The target is a DUF3846 domain-containing protein from Cryobacterium.

Target sequence: MTSTHATALRALRIGFLHDLEETTLDPARIVEALDESVGCNNFDVVGLEDDIDLFVDDEGALNGSRLNLRATIIAHQLGTPTVLFGNAVALGCNPNTGDSISLTTTQLHRLRTALVTRPAPAIIDQLAVGLTAFPGLVAMLRRH

Starting minibinder sequence: KHYPGFLSERALEVYLKSGRMRRHPELQRAFAAALDRVKRTDDPEVYIRNNARMQSIIAQARALD

Predicted complex (target, then binder):
């Protein structure tokens, strides 16, 4: 069943290798679309500030997926200090219903800004704790 | 870090509301009941069992599609 006027959801794909990519997801097949866009069997969700949900591989830390430094920095900057692996996809969350919705222009701006804004010293310390397995990256983050 | 082997409650809500789950209303009903138990419990055993049940229902719904 499809909506006669459903609008595709605006999402941001945060790949572990390449730049941020705006994309669209079919809300009628949201689970399938997220599985495909993340590249996983099952996704999990990391809640961020500003009603943003970050969809990630639920087994990403365990299945040999590569560290996603961009998503890790974004998550820390937006209030959730966690280390992420594999591709990530951001969508908005309606705080009243819990529905996944399009990212707003403000949410997209917040996500992009999080990556280019130098993290505060407290955030760098949190990243260093999470990235103990990657000491060269910690050293790089502290120099920046 | 998330608990190994568990999906977050936020992810479970996305699955519950999905078109896939709506196409299987008996599974959706069982899923909703399990999610309610997970949200209300202080007992780790209840949390573990119902989180696992919901993951099994996700797999069952996928297989039926």
């Amino acid at each position: 069943m499809t909506s006669t006027h459903a609008t595709a959801l605006r999402a941001l794909r945060i790949g572990f290798l390449h730049d941020l990519e705006e994309t669209t997801l079919d809300p009628a097949r949201i689970v399938e679309a997220l599985d495909e866009s993340v590249g996983c069997n099952n996704f999990d969700v990391v809640g961020l500030e500003d009603d943003i949900d970050l969809f990630v591989d639920d087994e990403g830390a365990l299945n040999g997926s590569r560290l996603n430094l961009r998503a890790t920095i974004i998550a820390h900057q937006l209030g959730t200090p966690t280390v992420l692996f594999g591709n990530a996809v951001a969508l908005g969350c309606n705080p009243n219903t819990g529905d996944s919705i399009s990212l707003t222009t403000t949410q997209l701006h917040r996500l992009r800004t999080a990556l280019v804004t130098r993290p505060a010293p407290a955030i760098i310390d949190q990243l260093a704790v999470g990235l103990t397995a990657f000491p060269g990256l910690v050293a790089m983050l502290r120099r920046h | 870090k998330h608990y190994p082997g568990f999906l977050s409650e936020r992810a479970l809500e996305v699955y519950l509301k999905s078109g896939r789950m709506r196409r299987h209303p008996e599974l959706q009903r069982a899923f909703a009941a399990a999610l309610d138990r997970v949200k209300r419990t202080d007992d780790p055993e209840v949390y573990i069992r119902n989180n696992a049940r919901m993951q099994s229902i996700i797999a069952q719904a996928r297989a039926l599609d």

All structures and binding effects described here are computed predictions, not measurements.

## Candidate 1: S18L

Predicted binding with S18L worsens. The binder's Ser18 sits in a loop and rests against target Val31. Leucine might seem a natural partner for valine, but the variant cannot be placed reliably on the target, which suggests too little room for the larger side chain. The starting design remains the running best.

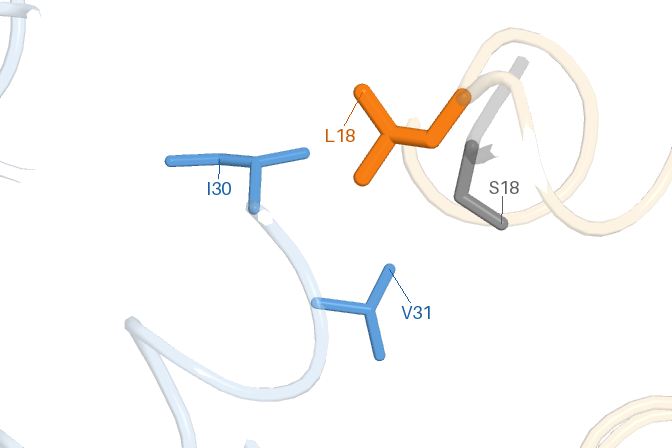
S18L, with the old side chain in gray, the new one in orange, and target Ile30 and Val31 in blue. Here and below, any dashes link polar atoms that lie close in one sampled model; the text follows the consensus of the predictions, so the two can differ.

## Candidate 2: A11L

Per the model, A11L probably impairs recognition of the target. Ala11, in the binder's first helix, lies against Asp44 and Val45 on a target strand. With leucine, no convincing binding arrangement emerges. Alanine's lone methyl group likely lets helix and strand approach closely.

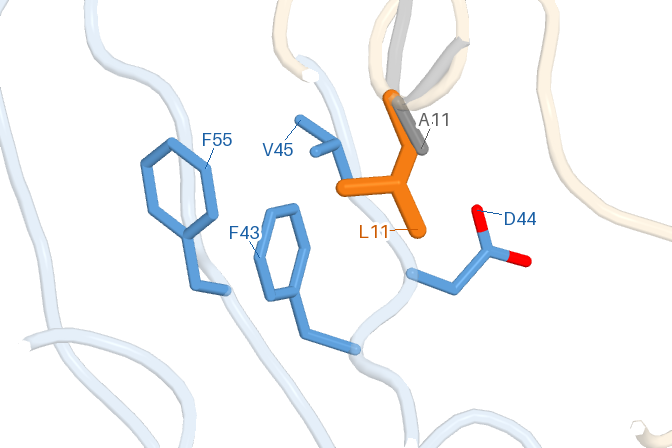
A11L overlaid on the earlier design's pose, with target Phe43, Asp44, Val45 and Phe55.

## Candidate 3: F6T

Against the running best, the F6T variant's predicted binding is far better. Both phenylalanine and threonine at this binder loop position only graze target Asp44, so direct contacts do not explain the gain. F6T is carried forward into the new running best.

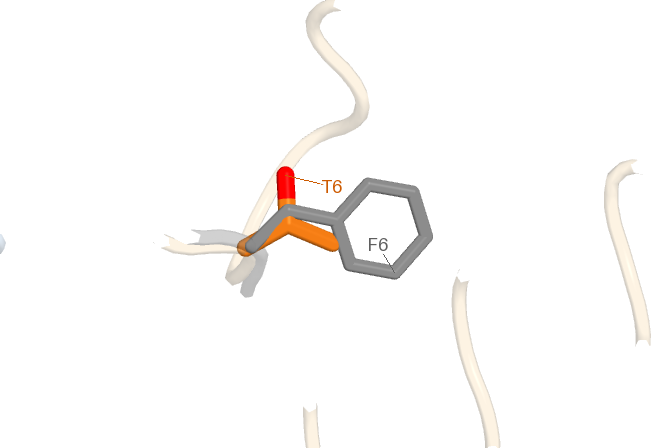
F6T, with no target residue near enough to be drawn.

## Candidate 4: A11W and Y15F

Modelled binding with A11W and Y15F worsens sharply, and no reliable complex is found. In the running best, binder Ala11 nestles against target Phe43, Asp44 and Val45. One helical turn along, Tyr15 contacts target Val31 and Phe43 and hydrogen bonds to the latter's backbone. Tryptophan adds bulk and phenylalanine removes the bonding hydroxyl, so either could be responsible.

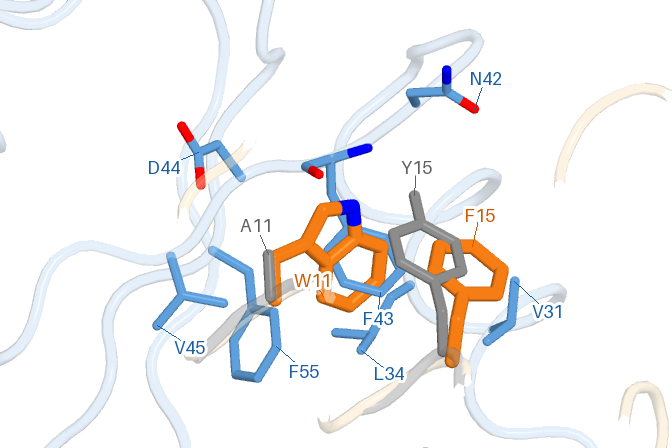
A11W and Y15F overlaid on the earlier design's pose, with target residues including Val31, Phe43, Asp44 and Val45.

## Candidate 5: K17Y

The model indicates that K17Y probably impairs recognition severely. Lys17, in the binder's first helix, forms a salt bridge with target Asp99 and a hydrogen bond to the backbone of target Thr97. Tyrosine keeps no lasting contact. A bulky, uncharged ring seems a poor substitute for a flexible amine beside this acidic spot.

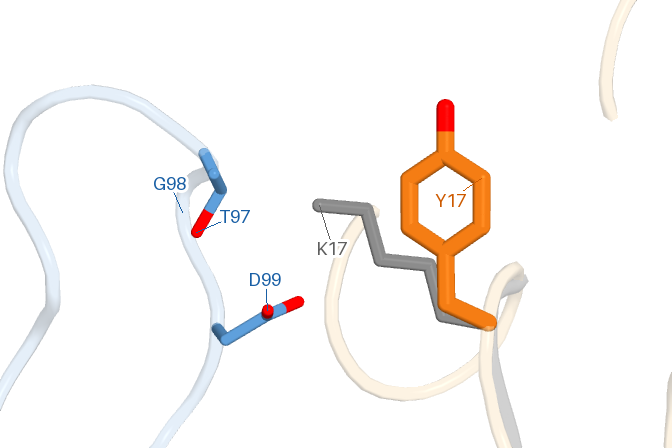
K17Y beside target Thr97, Gly98 and Asp99.

## Candidate 6: R10D

Compared with the running best, the R10D variant is predicted to bind far worse. Arg10, in the binder's first helix, lies against target Val45 and Cys93 and pairs with target Asp53. With aspartate, the binder sits differently, and the new negative charge ends up near target Asp99. The reversal probably trades attraction for repulsion.

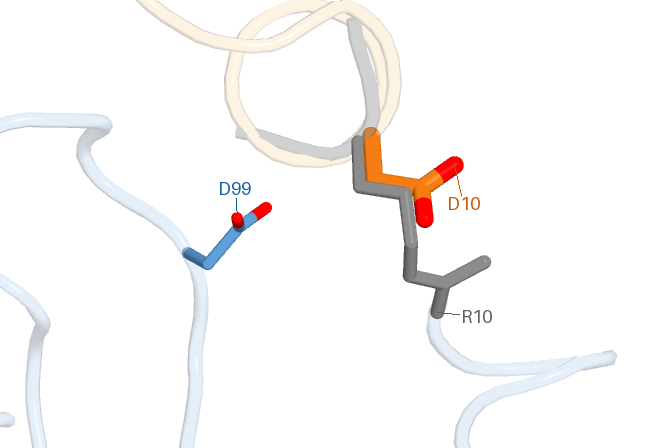
R10D and target Asp99, with the old binder overlaid on the new pose.

## Candidate 7: L7M and V14I

Computed binding with L7M and V14I falls steeply. Binder Leu7, in a loop, contacts target Asp44 and Asp58, while methionine contacts target Asn42 and Asp58. In the first helix, isoleucine meets target Phe43 and Phe55 just as Val14 does. Binder Tyr15 gains a hydrogen bond to target Asp35, but binder Lys17 loses its salt bridge. Even conservative substitutions may disturb a close fit, though their separate effects are unknown here.

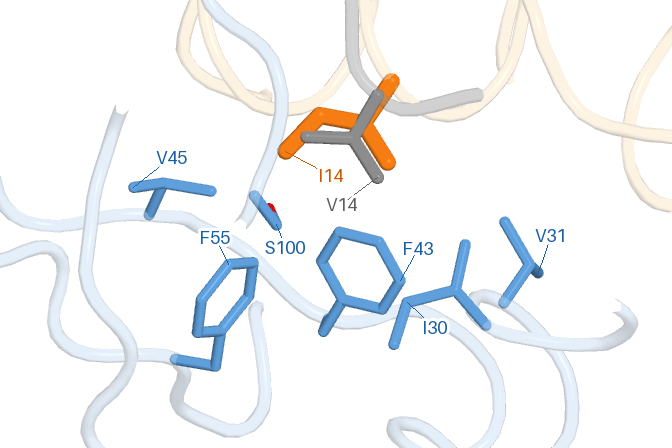
V14I among target residues including Val31, Phe43, Val45 and Phe55.

## Candidate 8: D65L

According to the model, D65L probably weakens recognition. The binder's last residue, Asp65, sits near the like charge of target Glu32, so removing it looks helpful. Yet leucine finds no stable contact, and binder Arg23 loses its salbridge-forming contact with Glu32. That loss may outweigh any relief from repulsion.

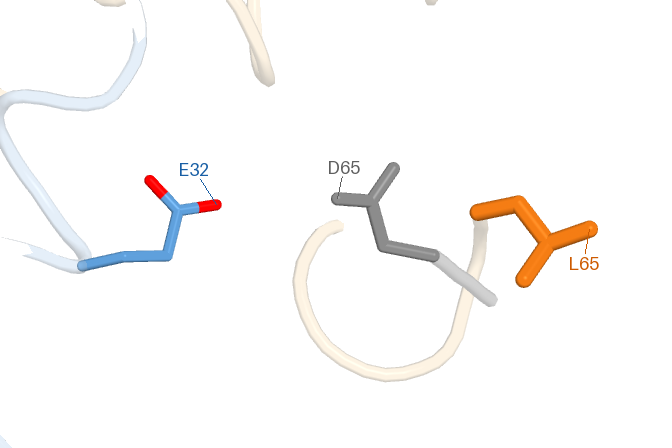
D65L near target Glu32.

## Candidate 9: K17T and R20I

Set against the running best, the variant with K17T and R20I has roughly equivalent predicted binding. Threonine gives up the bonds from binder Lys17 to target Thr97 and Asp99. In the second helix, isoleucine exchanges Arg20's salt bridge with target Glu32 for contact with target Val31, which binder Ser18 no longer meets. The new hydrophobic contact may offset the losses, or those polar bonds may be dispensable. Neither substitution is kept.

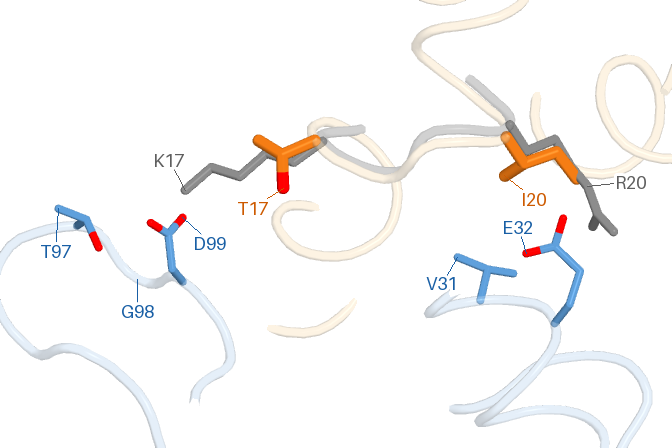
R20I and K17T with target Val31, Glu32, Thr97, Gly98 and Asp99.

## Candidate 10: Y15F and S18T

Binding with Y15F and S18T is expected to worsen greatly. The binder shifts to another placement, where Phe15 has no consistent target partner and Thr18 touches target Phe43 instead of Val31. The tyrosine's hydrogen bond to the Phe43 backbone may help hold the helix in register, although this pair does not isolate its role.

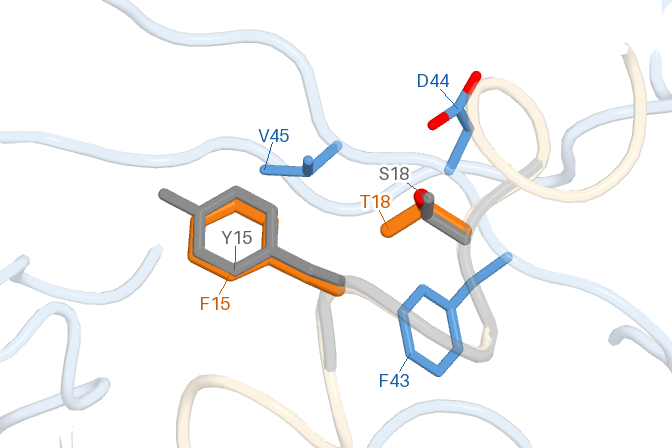
Y15F and S18T with target Phe43, Asp44 and Val45, the old binder overlaid on the new pose.

## Candidate 11: Q55K and R62K

Per the model, Q55K and R62K together probably enhance recognition. Both lie in the binder's fourth helix. Gln55 only brushes target Asn42, whereas Lys55 forms a salt bridge with target Asp58. Arg62 hydrogen bonds to target Asn42 and the backbone of target Asn41, while Lys62 merely skims Asn41. The new charge pair plausibly outweighs the lost bonds, but neither substitution is tested alone. Both join F6T in the running best.

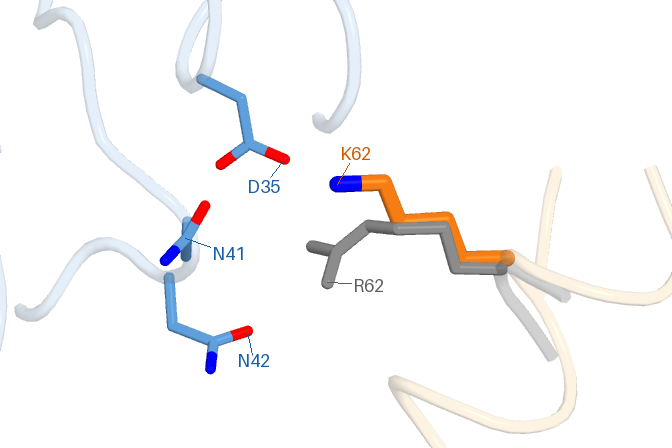
R62K beside target Asp35, Asn41 and Asn42.

## Candidate 12: R10G and V14R

Relative to the new running best, the variant with R10G and V14R is computed to bind far worse. Glycine removes binder Arg10's salt bridge to target Asp53 and its hydrogen bond to the backbone of target Gly98. Binder Arg14 takes over both, adds a bond to target Ser100, and still contacts target Phe43 and Phe55. However, binder Ser8 and Ala11 lose their hold on target Val45. Reaching the same partners from another position apparently does not preserve the fit.

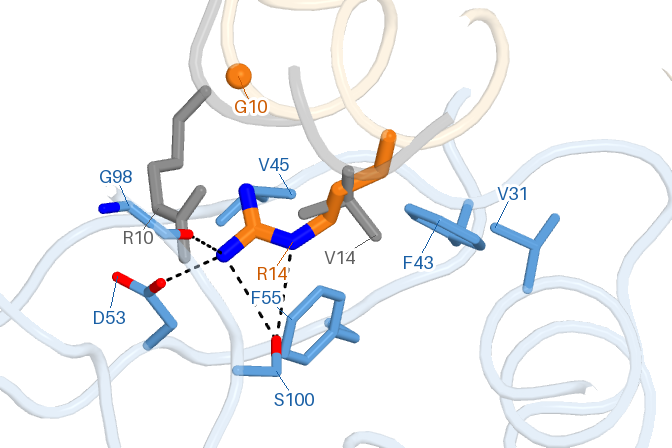
V14R and R10G with target residues including Phe43, Asp53, Phe55, Gly98 and Ser100.

## Candidate 13: A11H and K62H

Predicted binding with A11H and K62H deteriorates badly, leaving the binder's placement uncertain. Binder Lys62 has little contact to lose, while Ala11 sits directly against target Asp44 and Val45. Crowding at position 11 is the likelier cause, in line with A11L, though K62H may contribute.

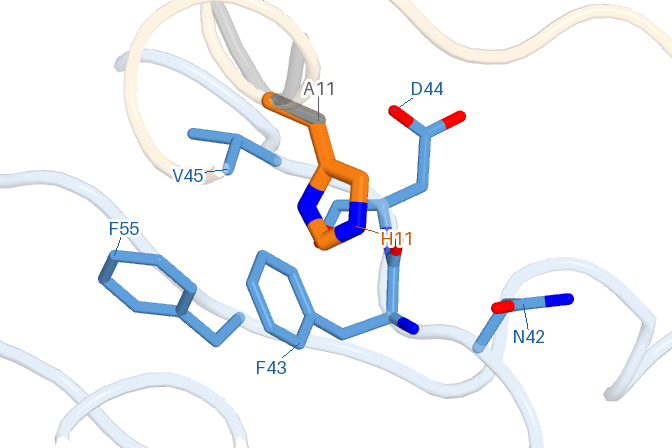
A11H overlaid on the earlier design's pose, with target residues including Phe43, Asp44 and Val45.

## Candidate 14: V14E

In the model, V14E probably does major harm to recognition. Binder Val14 sits against the rings of target Phe43 and Phe55, and glutamate keeps only Phe43. Binder Ala11 also slips off target Val45. Placing a charge against this hydrophobic patch likely costs more than the hydrogen bonds gained by binder Tyr15 and Lys62 repay.

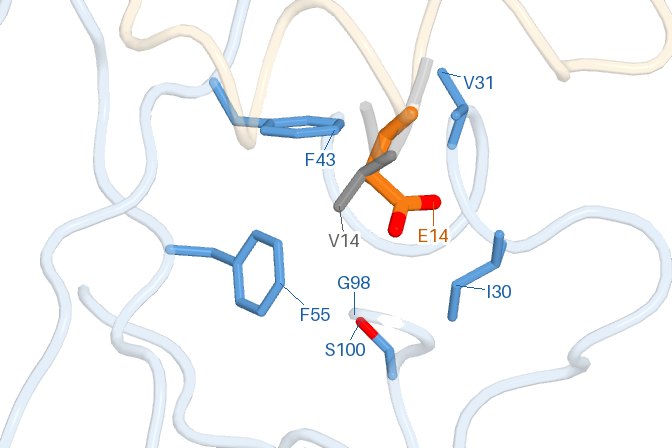
V14E among target residues including Val31, Phe43 and Phe55.

## Candidate 15: R10Y and K17E

Weighed against the running best, the variant with R10Y and K17E has far worse modelled binding, and no dependable arrangement on the target. The substitutions remove the positive partners of target Asp53 and Asp99, and glutamate may also repel Asp99. This fits a preference for positive charge along this side of the binder's first helix.

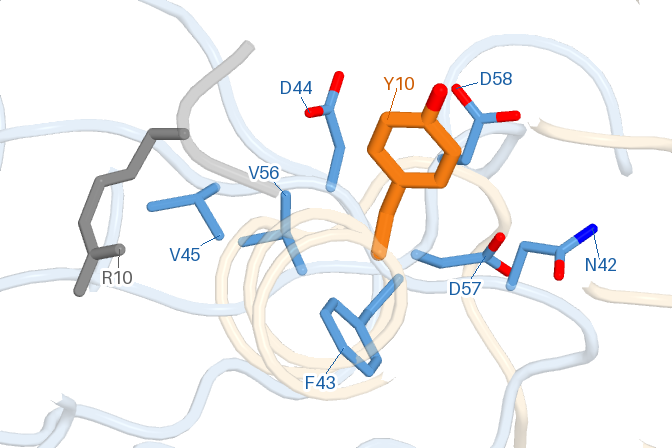
R10Y overlaid on the earlier design's pose, with target residues including Asp44, Val45 and Asp58.

## Candidate 16: L7G and D65L

Computed binding with L7G and D65L drops heavily. Binder Leu7 leans on target Asp44 and Asp58, whereas glycine scarcely reaches Asp44 and may loosen the loop. Binder Leu65 again has no lasting partner, and binder Arg23 again loses its salt bridge to target Glu32. New bonds from binder Lys62 to target Asp35 and Asn41 appear insufficient to compensate.

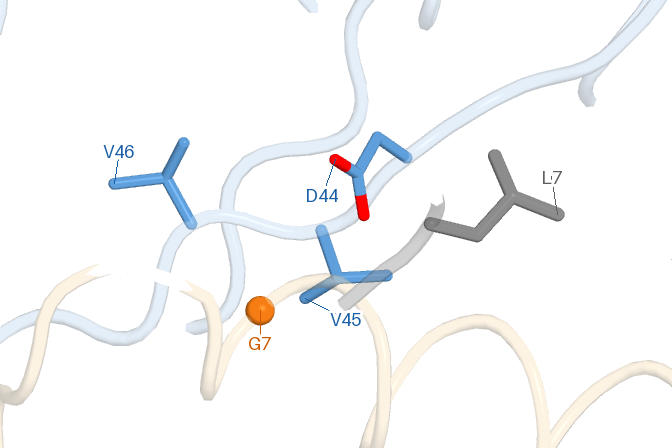
L7G with target Asp44, Val45 and Val46, the old binder overlaid on the new pose.

## Candidate 17: I58N

The model suggests that I58N probably impairs recognition substantially. Both isoleucine and asparagine, in the binder's fourth helix, make only glancing contact with target Asn42, so the interface offers no clear explanation. One possibility is that the hydrophobic isoleucine supports the binder's own fold.

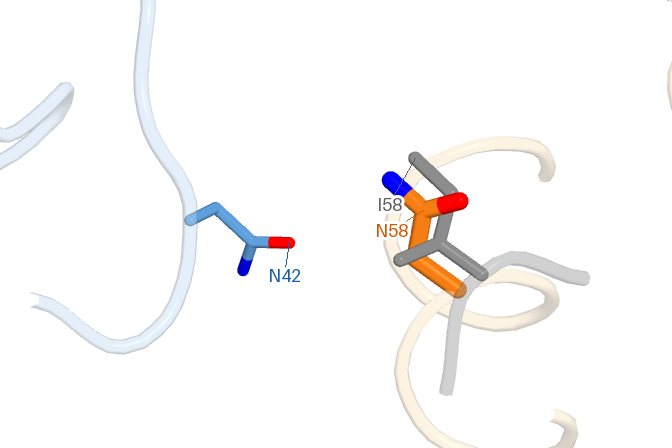
I58N near target Asn42.

## What the predictions favor

The best design overall is candidate 11, which carries F6T, Q55K and R62K. It has a confidently modelled interface and is predicted to bind far better than the start.

Final sequence: KHYPGTLSERALEVYLKSGRMRRHPELQRAFAAALDRVKRTDDPEVYIRNNARMKSIIAQAKALD

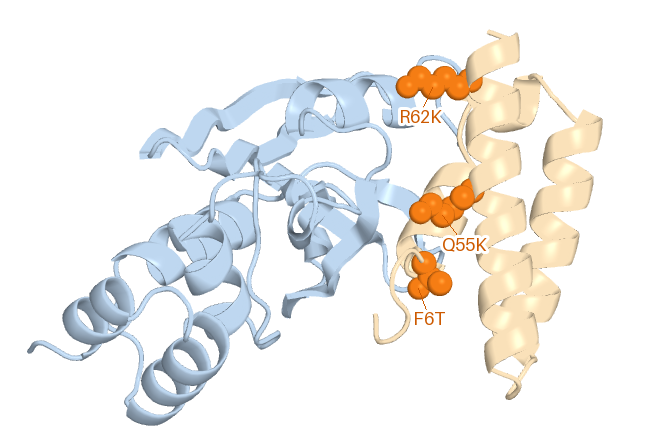
The final complex, with the target in pale blue, the binder in pale orange, and side chains that differ from the start as orange spheres.

The predictions favor a binder whose first helix and preceding loop fit closely against the target strand from Phe43 to Val45. On the binder, that means leucine at 7 for packing, serine at 8 for hydrogen bonds to target Asp44 and Val45, and a small alanine at 11. A compact hydrophobic valine at 14 meets target Phe43 and Phe55, and tyrosine at 15 bonds to the strand's backbone.

Around this core, the favored design sets positive side chains against the target's acids: binder Arg10 with Asp53, Lys17 with Asp99, Lys55 with Asp58, and Arg20 and Arg23 with Glu32. Positions 17 and 20 allow some latitude, since threonine and isoleucine are tolerated together. Binder Thr6 and Ile58 are preferred over the alternatives tried, despite making little contact.

The predictions argue against bulk at 11, charge at 14, an acid at 10, tyrosine at 17 and leucine at 18 or 65. They also disfavor every variant that replaces binder Leu7 or Tyr15, although those substitutions are only seen alongside others.